Editing a minibinder against a ribosomal subunit interface protein

The target is a ribosomal subunit interface protein from the Parcubacteria group, or possibly one domain of it. The binder is a helical protein of 79 residues.

Target sequence: MRVLIKTTNFSLTPALENLIQEKLVLPVEKLIAKIDEKTNIIFDIELAKTSQRHQKGRIWRAEAQLSLPGRKTPLRAEAVAESLRIAVDETKKEILREIKKYRHKN

Starting binder: PEDGKPYSDEEVLRYLQEFVEDIGFDTISQFLAWLETMSPKEREQMAKKLLQEAFGDDPILYRQVLELVRRLLAERAAQ

In silico complex, binder last:
């Protein structure tokens, strides 16, 4: 599985990269390990700071897209939250749910 | 002067901890240790970049957090 991480309006640190690998990438890899029969699975992750610090509320956005065999469109999940860790966790839950649906149909 | 600060020392520390968590670290010490892997010039530039991204819309808070980071790095270097 190829993993691509993009950040918008803030910098990606090594610590954040490790957090994303542990919290988002590894759970997805586990679910698709049985269906990963080809090397062309792509997992795109986008993290964004969407508002200024003085604007409380949903300032962080996480998006995940998983390109799977037999689909023209990737599976997609996203969340907006007050912290990046929460946004990533909610995005994880949604993408895992979408992967389980894909596995039942295929 | 120092008496005119809009943010208390406790508030500045809390903002720094929240920022550190937002960029993937668990503690301020871990963030400072990461900065210490760089040369003095590089860590100063990196700290300014990251703090400007987080606090640039509040120049007073930005300055207070940057000065706290500088102080903590200096204290650690004096061991």
């Amino acid at each position: 599985m190829r993993v691509l991480i993009k950040t918008t309006n803030f910098s990606l640190t090594p610590a954040l990269e490790n957090l994303i690998q542990e919290k988002l990438v590894l759970p997805v890899e586990k679910l698709i390990a049985k269906i990963d029969e080809k090397t062309n699975i792509i997992f795109d992750i986008e993290l964004a700071k969407t508002s200024q610090r003085h604007q409380k509320g949903r300032i962080w956005r996480a998006e995940a897209q998983l390109s799977l065999p037999g689909r023209k469109t990737p599976l997609r999940a996203e969340a907006v939250a007050e912290s990046l860790r929460i946004a990533v966790d909610e995005t994880k839950k949604e993408i895992l749910r979408e992967i389980k649906k894909y596995r039942h149909k295929n | 002067p120092e008496d005119g600060k809009p943010y208390s020392d406790e508030e500045v520390l809390r903002y720094l901890q929240e920022f550190v968590e937002d960029i993937g670290f668990d503690t301020i010490s871990q963030f400072l240790a990461w900065l210490e892997t760089m040369s003095p010039k590089e860590r100063e530039q990196m700290a300014k970049k990251l703090l400007q991204e987080a606090f640039g819309d509040d120049p007073i808070l930005y300055r207070q957090v940057l000065e706290l980071v500088r102080r903590l790095l200096a204290e650690r270097a004096a061991q």

The site on the target includes the stretch from Phe10 to Leu16, where a loop enters a helix, the strand residues Lys49 and Trp60, a loop bearing Gln52, Arg53 and His54, and the helical residues Leu84 and Arg85. All structures and binding outcomes here are computed, not measured. Each mutant is made from the best design so far, called the template, and compared with it. Edits are always to the binder.

1. Q: Briefly, what do Trp34Tyr and Asp57Leu do to binding? A: They are predicted to impair it severely, so the template stays. In the template, Trp34 in helix 2 rests on target Pro14, while loop residue Asp57 touches target Gln52 and His54 and hydrogen-bonds to the backbone of target Arg53. Tyrosine offers a smaller ring, and leucine cannot make that bond. The mutant has no reliable placement on the target, and either edit could be responsible.

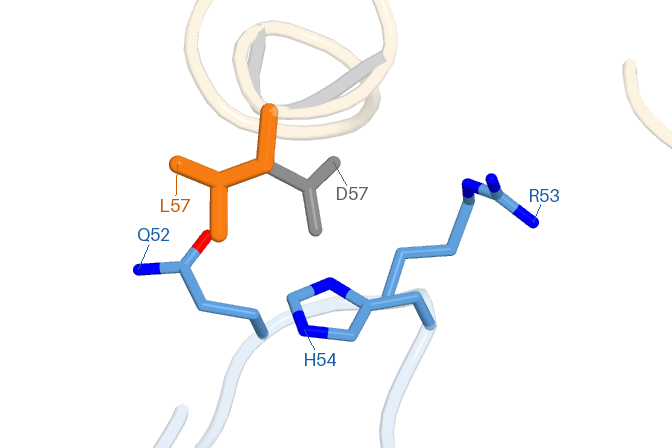
Asp57Leu laid onto the template's pose near target Gln52, Arg53 and His54, with the old side chain gray, the new one orange and target residues blue. Each close-up shows one of several predicted models, with close polar atoms joined by dashes; a bond that most other predictions lack is treated as absent in the text.

2. Q: After Lys5Glu and Gln52Asn, does the binder hold the target more or less avidly? A: More avidly, by prediction, and both edits enter the template. Neither position 5, in a loop, nor position 52, in helix 3, has a steady target contact before or after. The contacts do not explain the gain.

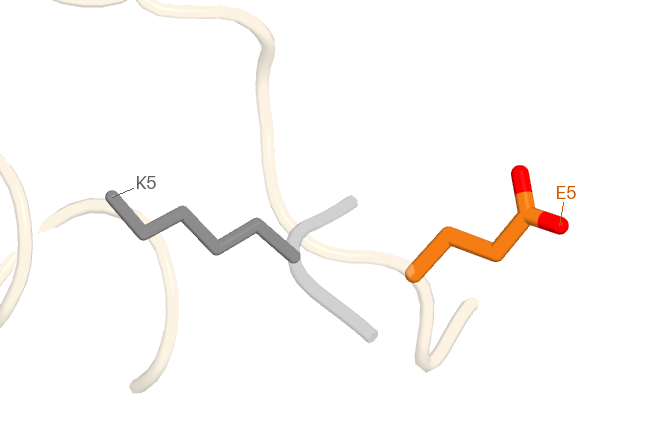
Lys5Glu, with the old binder laid onto the new pose and no target residue near enough to draw.

3. Q: Is the Leu50Gln, Glu53Arg mutant likely to gain or lose affinity? A: It is predicted to lose a great deal and is dropped. Both positions are in helix 3. Leu50 only grazes target Ser11, but Glu53 lies against target Phe10 and hydrogen-bonds to the side chain and backbone of target Ser11. Arginine reverses the charge and replaces hydrogen-bond acceptors with donors, which may be why no convincing complex emerges.

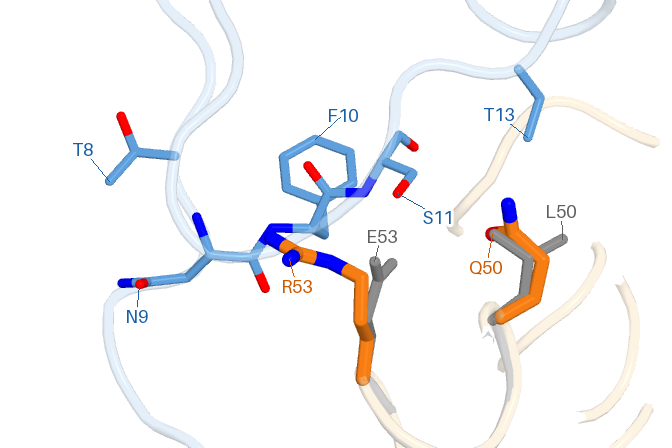
Glu53Arg and Leu50Gln laid onto the template's pose beside target Thr8, Asn9, Phe10, Ser11 and Thr13.

4. Q: Could you check whether the Ile23Met, Phe25Trp mutant is a better binder than the template? A: No, they are predicted to be on par, and the template stays. In helix 1, Met23 keeps isoleucine's contacts with target Thr13, reaches target Phe10 and adds a backbone hydrogen bond with target Leu16. In the following loop, Trp25 keeps phenylalanine's contacts with target Ala15 and Arg85 and also touches target Thr13. The larger side chains seem to fit without bringing a net benefit.

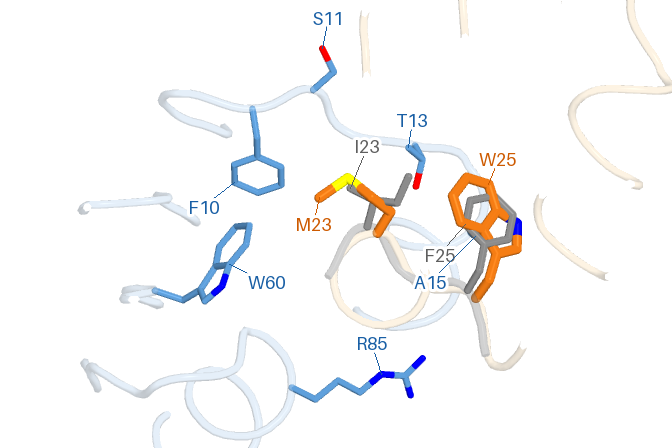
Ile23Met and Phe25Trp with target Phe10, Ser11, Thr13, Ala15, Trp60 and Arg85.

5. Q: Is binding preserved, improved or reduced following Ile23Val and Leu50Phe? A: Greatly reduced in the prediction, so neither edit is kept. Val23 retains isoleucine's contacts with target Thr13, and Phe50 presses on target Ser11 and Thr13 where leucine made only glancing contact. However, binder Glu53 and Ala54 lose their backbone hydrogen bonds to target Lys49, and binder Glu21 loses its bond to target Arg85. The bulky ring may shift the binder, though its effect is not isolated.

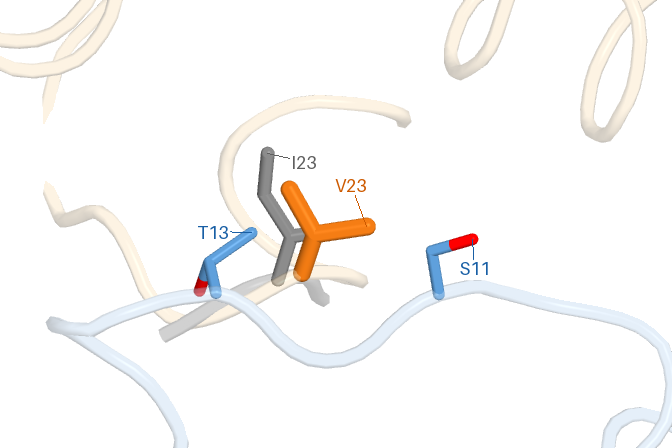
Ile23Val beside target Ser11 and Thr13.

6. Q: Do Asp26Asn and Glu53Leu make the binder weaker? A: Yes, far weaker by prediction, and the template stands. Loop residue Asp26 forms a salt bridge with target Arg85, which neutral asparagine cannot do. Leucine at 53 has no side-chain atoms able to hydrogen-bond to target Ser11. The mutant finds no dependable pose, and this pair alone cannot show which loss matters.

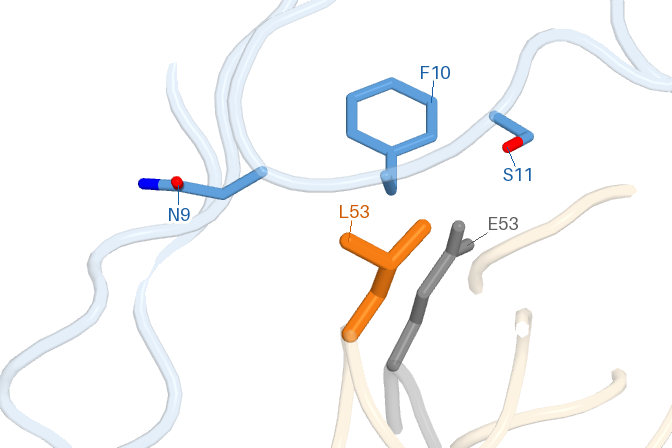
Glu53Leu beside target Asn9, Phe10 and Ser11.

7. Q: In short, how do Glu53Asp and Ala54Arg affect binding? A: They sharply impair predicted binding and are discarded. Aspartate keeps the charge of Glu53 but is a carbon shorter, so it may not reach target Ser11. Next door in helix 3, arginine replaces an alanine whose backbone bonds to target Lys49, bringing two positive charges together. Either change could explain the lack of a credible complex.

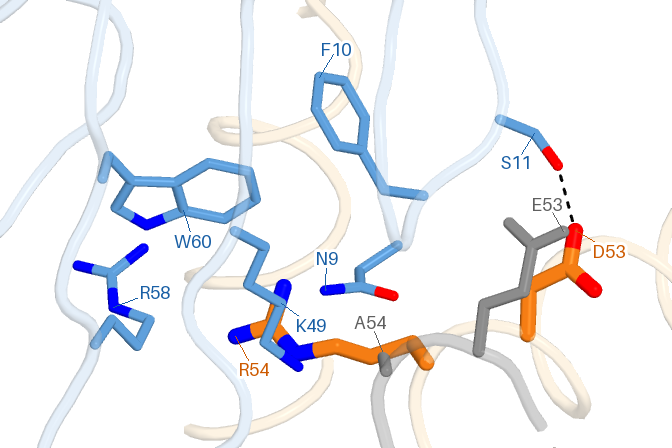
Glu53Asp and Ala54Arg with target Asn9, Phe10, Ser11, Lys49, Arg58 and Trp60.

8. Q: With Ile23Ser and Asp26Asn, is the target bound more or less avidly? A: More avidly, the prediction suggests, and this mutant becomes the template. Ser23 gives up isoleucine's packing against target Thr13 but keeps the backbone hydrogen bond to it. Asn26 replaces the salt bridge to target Arg85 with a hydrogen bond. A small side chain at 23 may let the backbone settle more comfortably. Since Asn26 is tolerated here, Glu53Leu is the likelier cause of the loss in mutant 6.

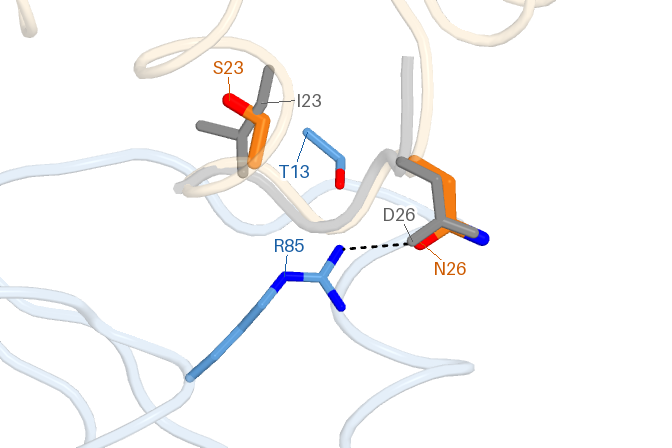
Ile23Ser and Asp26Asn with target Thr13 and Arg85.

9. Q: Should we expect Glu21Tyr and Phe25Val to raise or lower affinity? A: Predicted affinity falls steeply, so the template is unchanged. In helix 1, Tyr21 lies against target Arg85 but lacks the backbone hydrogen bond that Glu21 makes to it. Val25 keeps its own backbone bond to that arginine but loses phenylalanine's packing on target Thr13 and Ala15. As tryptophan is tolerated at 25, a large ring may be needed to cover this patch.

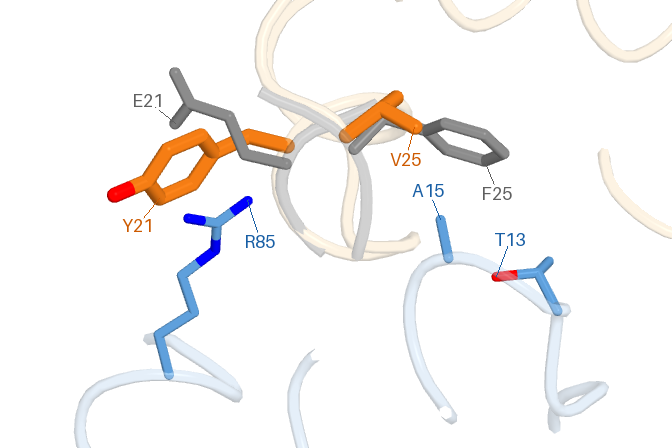
Phe25Val and Glu21Tyr with target Thr13, Ala15 and Arg85.

10. Q: Is the Lys49Arg, Asp57Trp mutant a better binder than the template? A: No, it is predicted to be much poorer and is set aside. Binder Lys49, in helix 3, merely brushes target Ser11, and arginine keeps its charge. Tryptophan at 57 removes the carboxylate from a position that now hydrogen-bonds to target His54. As in mutant 1, no reliable pose is found, hinting that this polar target loop is a poor match for a hydrophobic residue at 57.

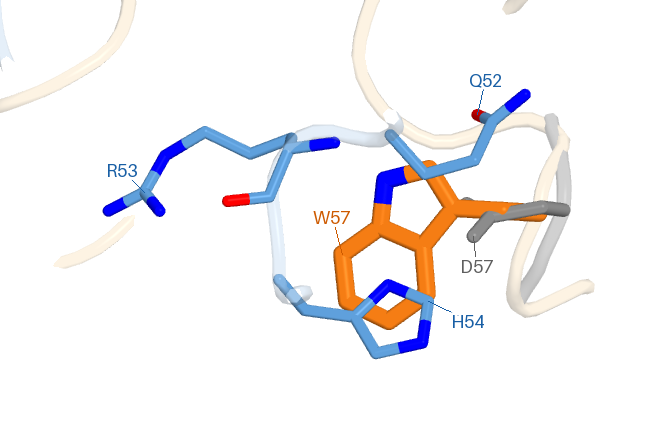
Asp57Trp laid onto the template's pose near target Gln52, Arg53 and His54.

11. Q: Do Asp9Glu and Glu21Arg preserve, improve or reduce binding? A: They improve predicted binding, and both are carried forward. Position 9, in helix 1, stays out of steady contact. Arg21 keeps the backbone hydrogen bond to target Arg85 and now also packs against it, despite their like charges. Elsewhere, binder Ser23 gains a backbone hydrogen bond with target Leu16, and binder Asp57 touches target Arg53. Arginines can stack their flat ends, so packing may outweigh repulsion here.

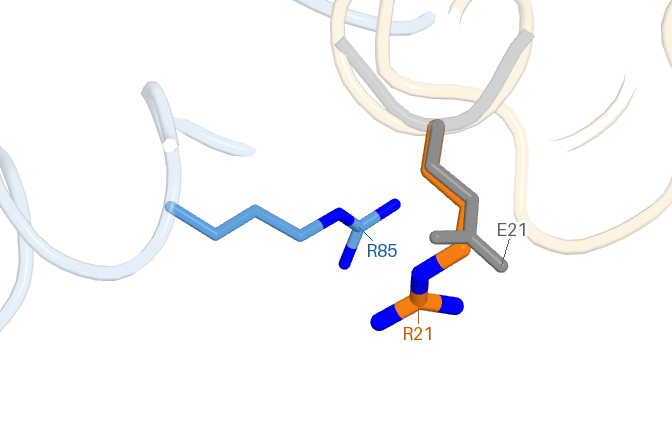
Glu21Arg beside target Arg85.

12. Q: Do Arg14Lys and Lys41Glu weaken binding? A: No, predicted binding is about the same, and the template is retained. Binder positions 14, in helix 1, and 41, in helix 3, make no steady target contact in either form. That probably explains why even a charge reversal has so little effect.

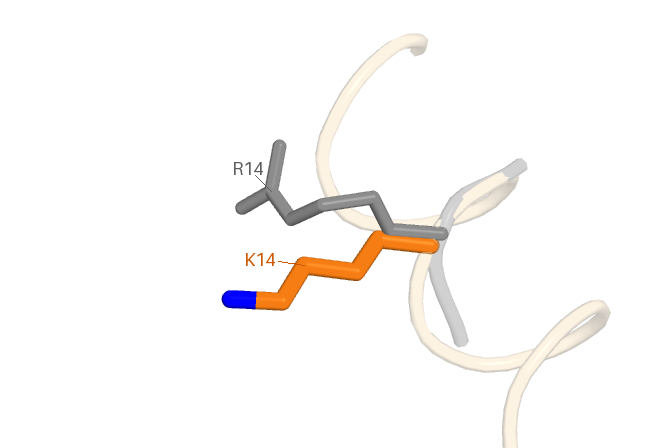
Arg14Lys, with no target residue close enough to show.

13. Q: Briefly, what is the effect of Arg21Glu and Asp58Gly on binding? A: They are predicted to impair it and are not kept. Glu21 holds the backbone bond to target Arg85 but loses the packing and, despite its opposite charge, forms no salt bridge. The bond between binder Ser23 and target Leu16 also disappears. In the loop, Gly58 loses aspartate's contact with target His54. The result fits a benefit from Arg21, though the glycine may contribute to the loss.

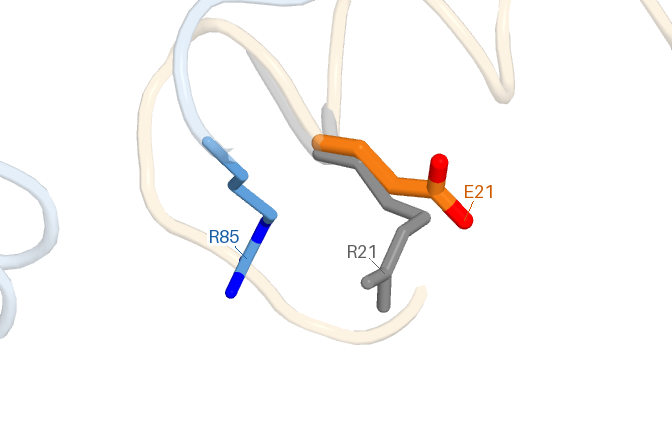
Arg21Glu beside target Arg85.

14. Q: After Ala54Met and Leu61Gly, does the binder bind more or less avidly? A: Apparently neither, as modelled binding holds level, and the template stays. Met54 packs against target Lys49 and Trp60, whereas alanine only skims target Lys49 and His54. In helix 4, Gly61 loses leucine's contact with target His54, and binder Asp57 shifts its hydrogen bond from that histidine to the backbone of target Arg53. The gains and losses may cancel.

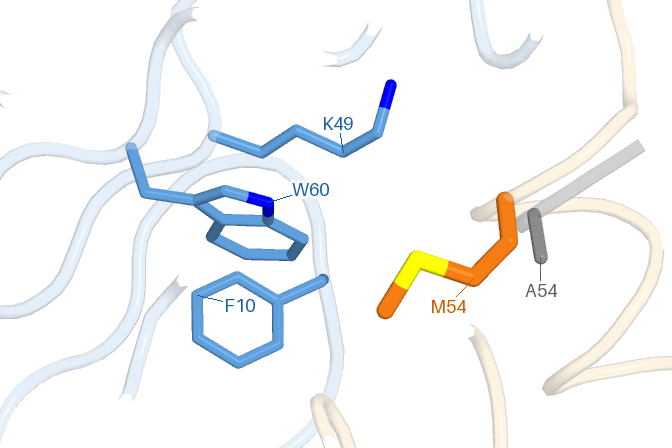
Ala54Met with target Phe10, Lys49 and Trp60.

15. Q: Is the Ser23Thr, Lys49Ser mutant likely to gain or lose affinity? A: A large loss is predicted, so it is dropped. Ser23 makes backbone hydrogen bonds with target Thr13 and Leu16, while binder Lys49 has only slight contact with target Ser11. The mutant has no trustworthy pose. Threonine's extra methyl group could crowd the site, but the larger isoleucine and methionine both fit in earlier designs, so the cause is unclear.

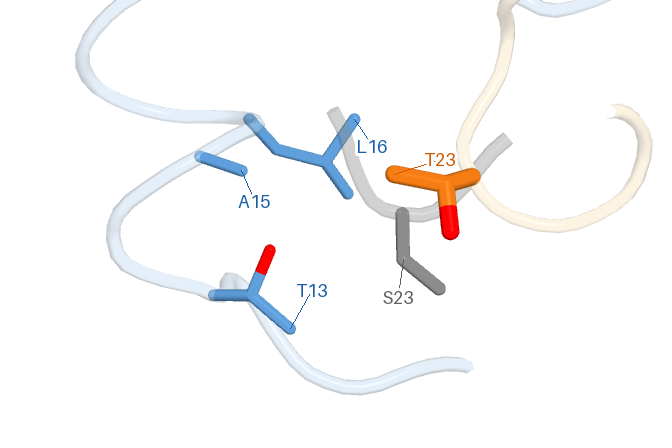
Ser23Thr with target Thr13, Ala15 and Leu16.

16. Q: Would you judge the Glu5Lys, Asn26Asp mutant a better binder than the template? A: No, the two are predicted to be on par, so Glu5 and Asn26 remain. Position 5 still has no steady contact. Asp26 restores the salt bridge to target Arg85, while binder Tyr15, Phe55 and Asp57 lose contact with target His54. Undoing these edits costs little, which hints, without proving it, that their partners Asn52 and Ser23 account for the earlier gains.

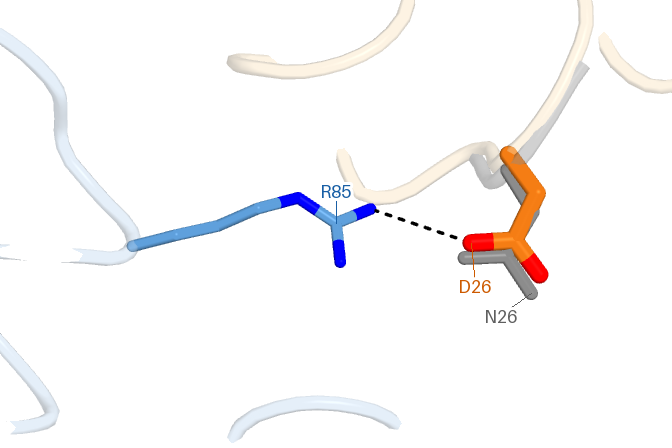
Asn26Asp beside target Arg85.

17. Q: Following Leu50Phe and Glu53Leu, is binding preserved, improved or reduced? A: Heavily reduced, by prediction, and the template stands. Phenylalanine adds bulk where Leu50 lightly touches target Ser11 and Thr13, and leucine cannot make the hydrogen bonds from Glu53 to target Ser11. No convincing complex is found. Each edit also appears in an earlier mutant that fares badly, so both remain suspect.

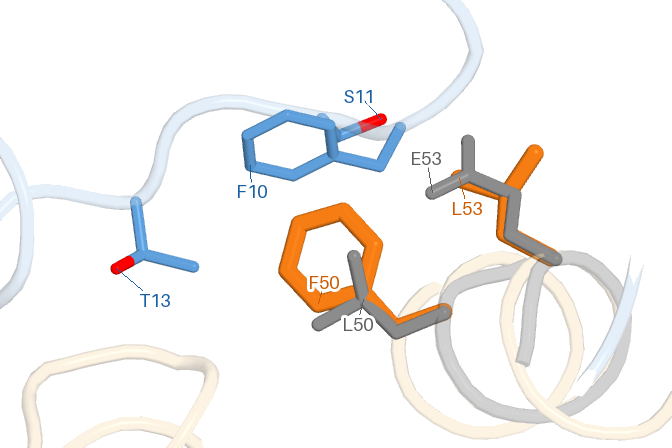
Glu53Leu and Leu50Phe laid onto the template's pose beside target Phe10, Ser11 and Thr13.

The best design overall is mutant 11, which carries Lys5Glu, Asp9Glu, Glu21Arg, Ile23Ser, Asp26Asn and Gln52Asn. Its interface is modelled with confidence, and it is predicted to bind far better than the starting design.

Final binder: PEDGEPYSEEEVLRYLQEFVRDSGFNTISQFLAWLETMSPKEREQMAKKLLNEAFGDDPILYRQVLELVRRLLAERAAQ

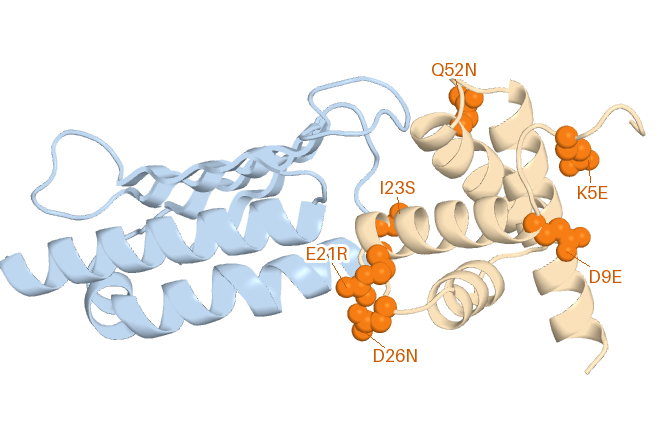
The whole final complex, with the target pale blue, the binder pale orange and the side chains that differ from the start as orange spheres.

What does this target want from a binder? Because every mutant pairs two edits, the lessons for single positions are inferences. The predictions favor glutamate at binder position 53, long enough to lie against target Phe10 and hydrogen-bond to target Ser11. They favor serine at 23, whose backbone bonds to target Thr13 and Leu16, and a large aromatic residue at 25 to cover target Thr13 and Ala15. Target Arg85 seems best served by binder Arg21 packed alongside it, backbone hydrogen bonds from positions 21 and 25, and either asparagine or aspartate at 26.

The favored design also keeps binder Trp34 on target Pro14, binder Asp22 against target Trp60 and Leu84, and a small polar aspartate at 57 facing target Arg53 and His54. Binder Tyr15, Phe55, Asp58 and Leu61 gather around that histidine, though several of those contacts can be lost at little predicted cost.

The predictions argue against replacing binder Glu53, even with aspartate, putting a hydrophobic residue at 57, shrinking the ring at 25 to valine, or swapping Leu50 for phenylalanine or glutamine. Valine and threonine at 23 also call for caution. Extra contacts or an added salt bridge do not by themselves bring better predicted binding.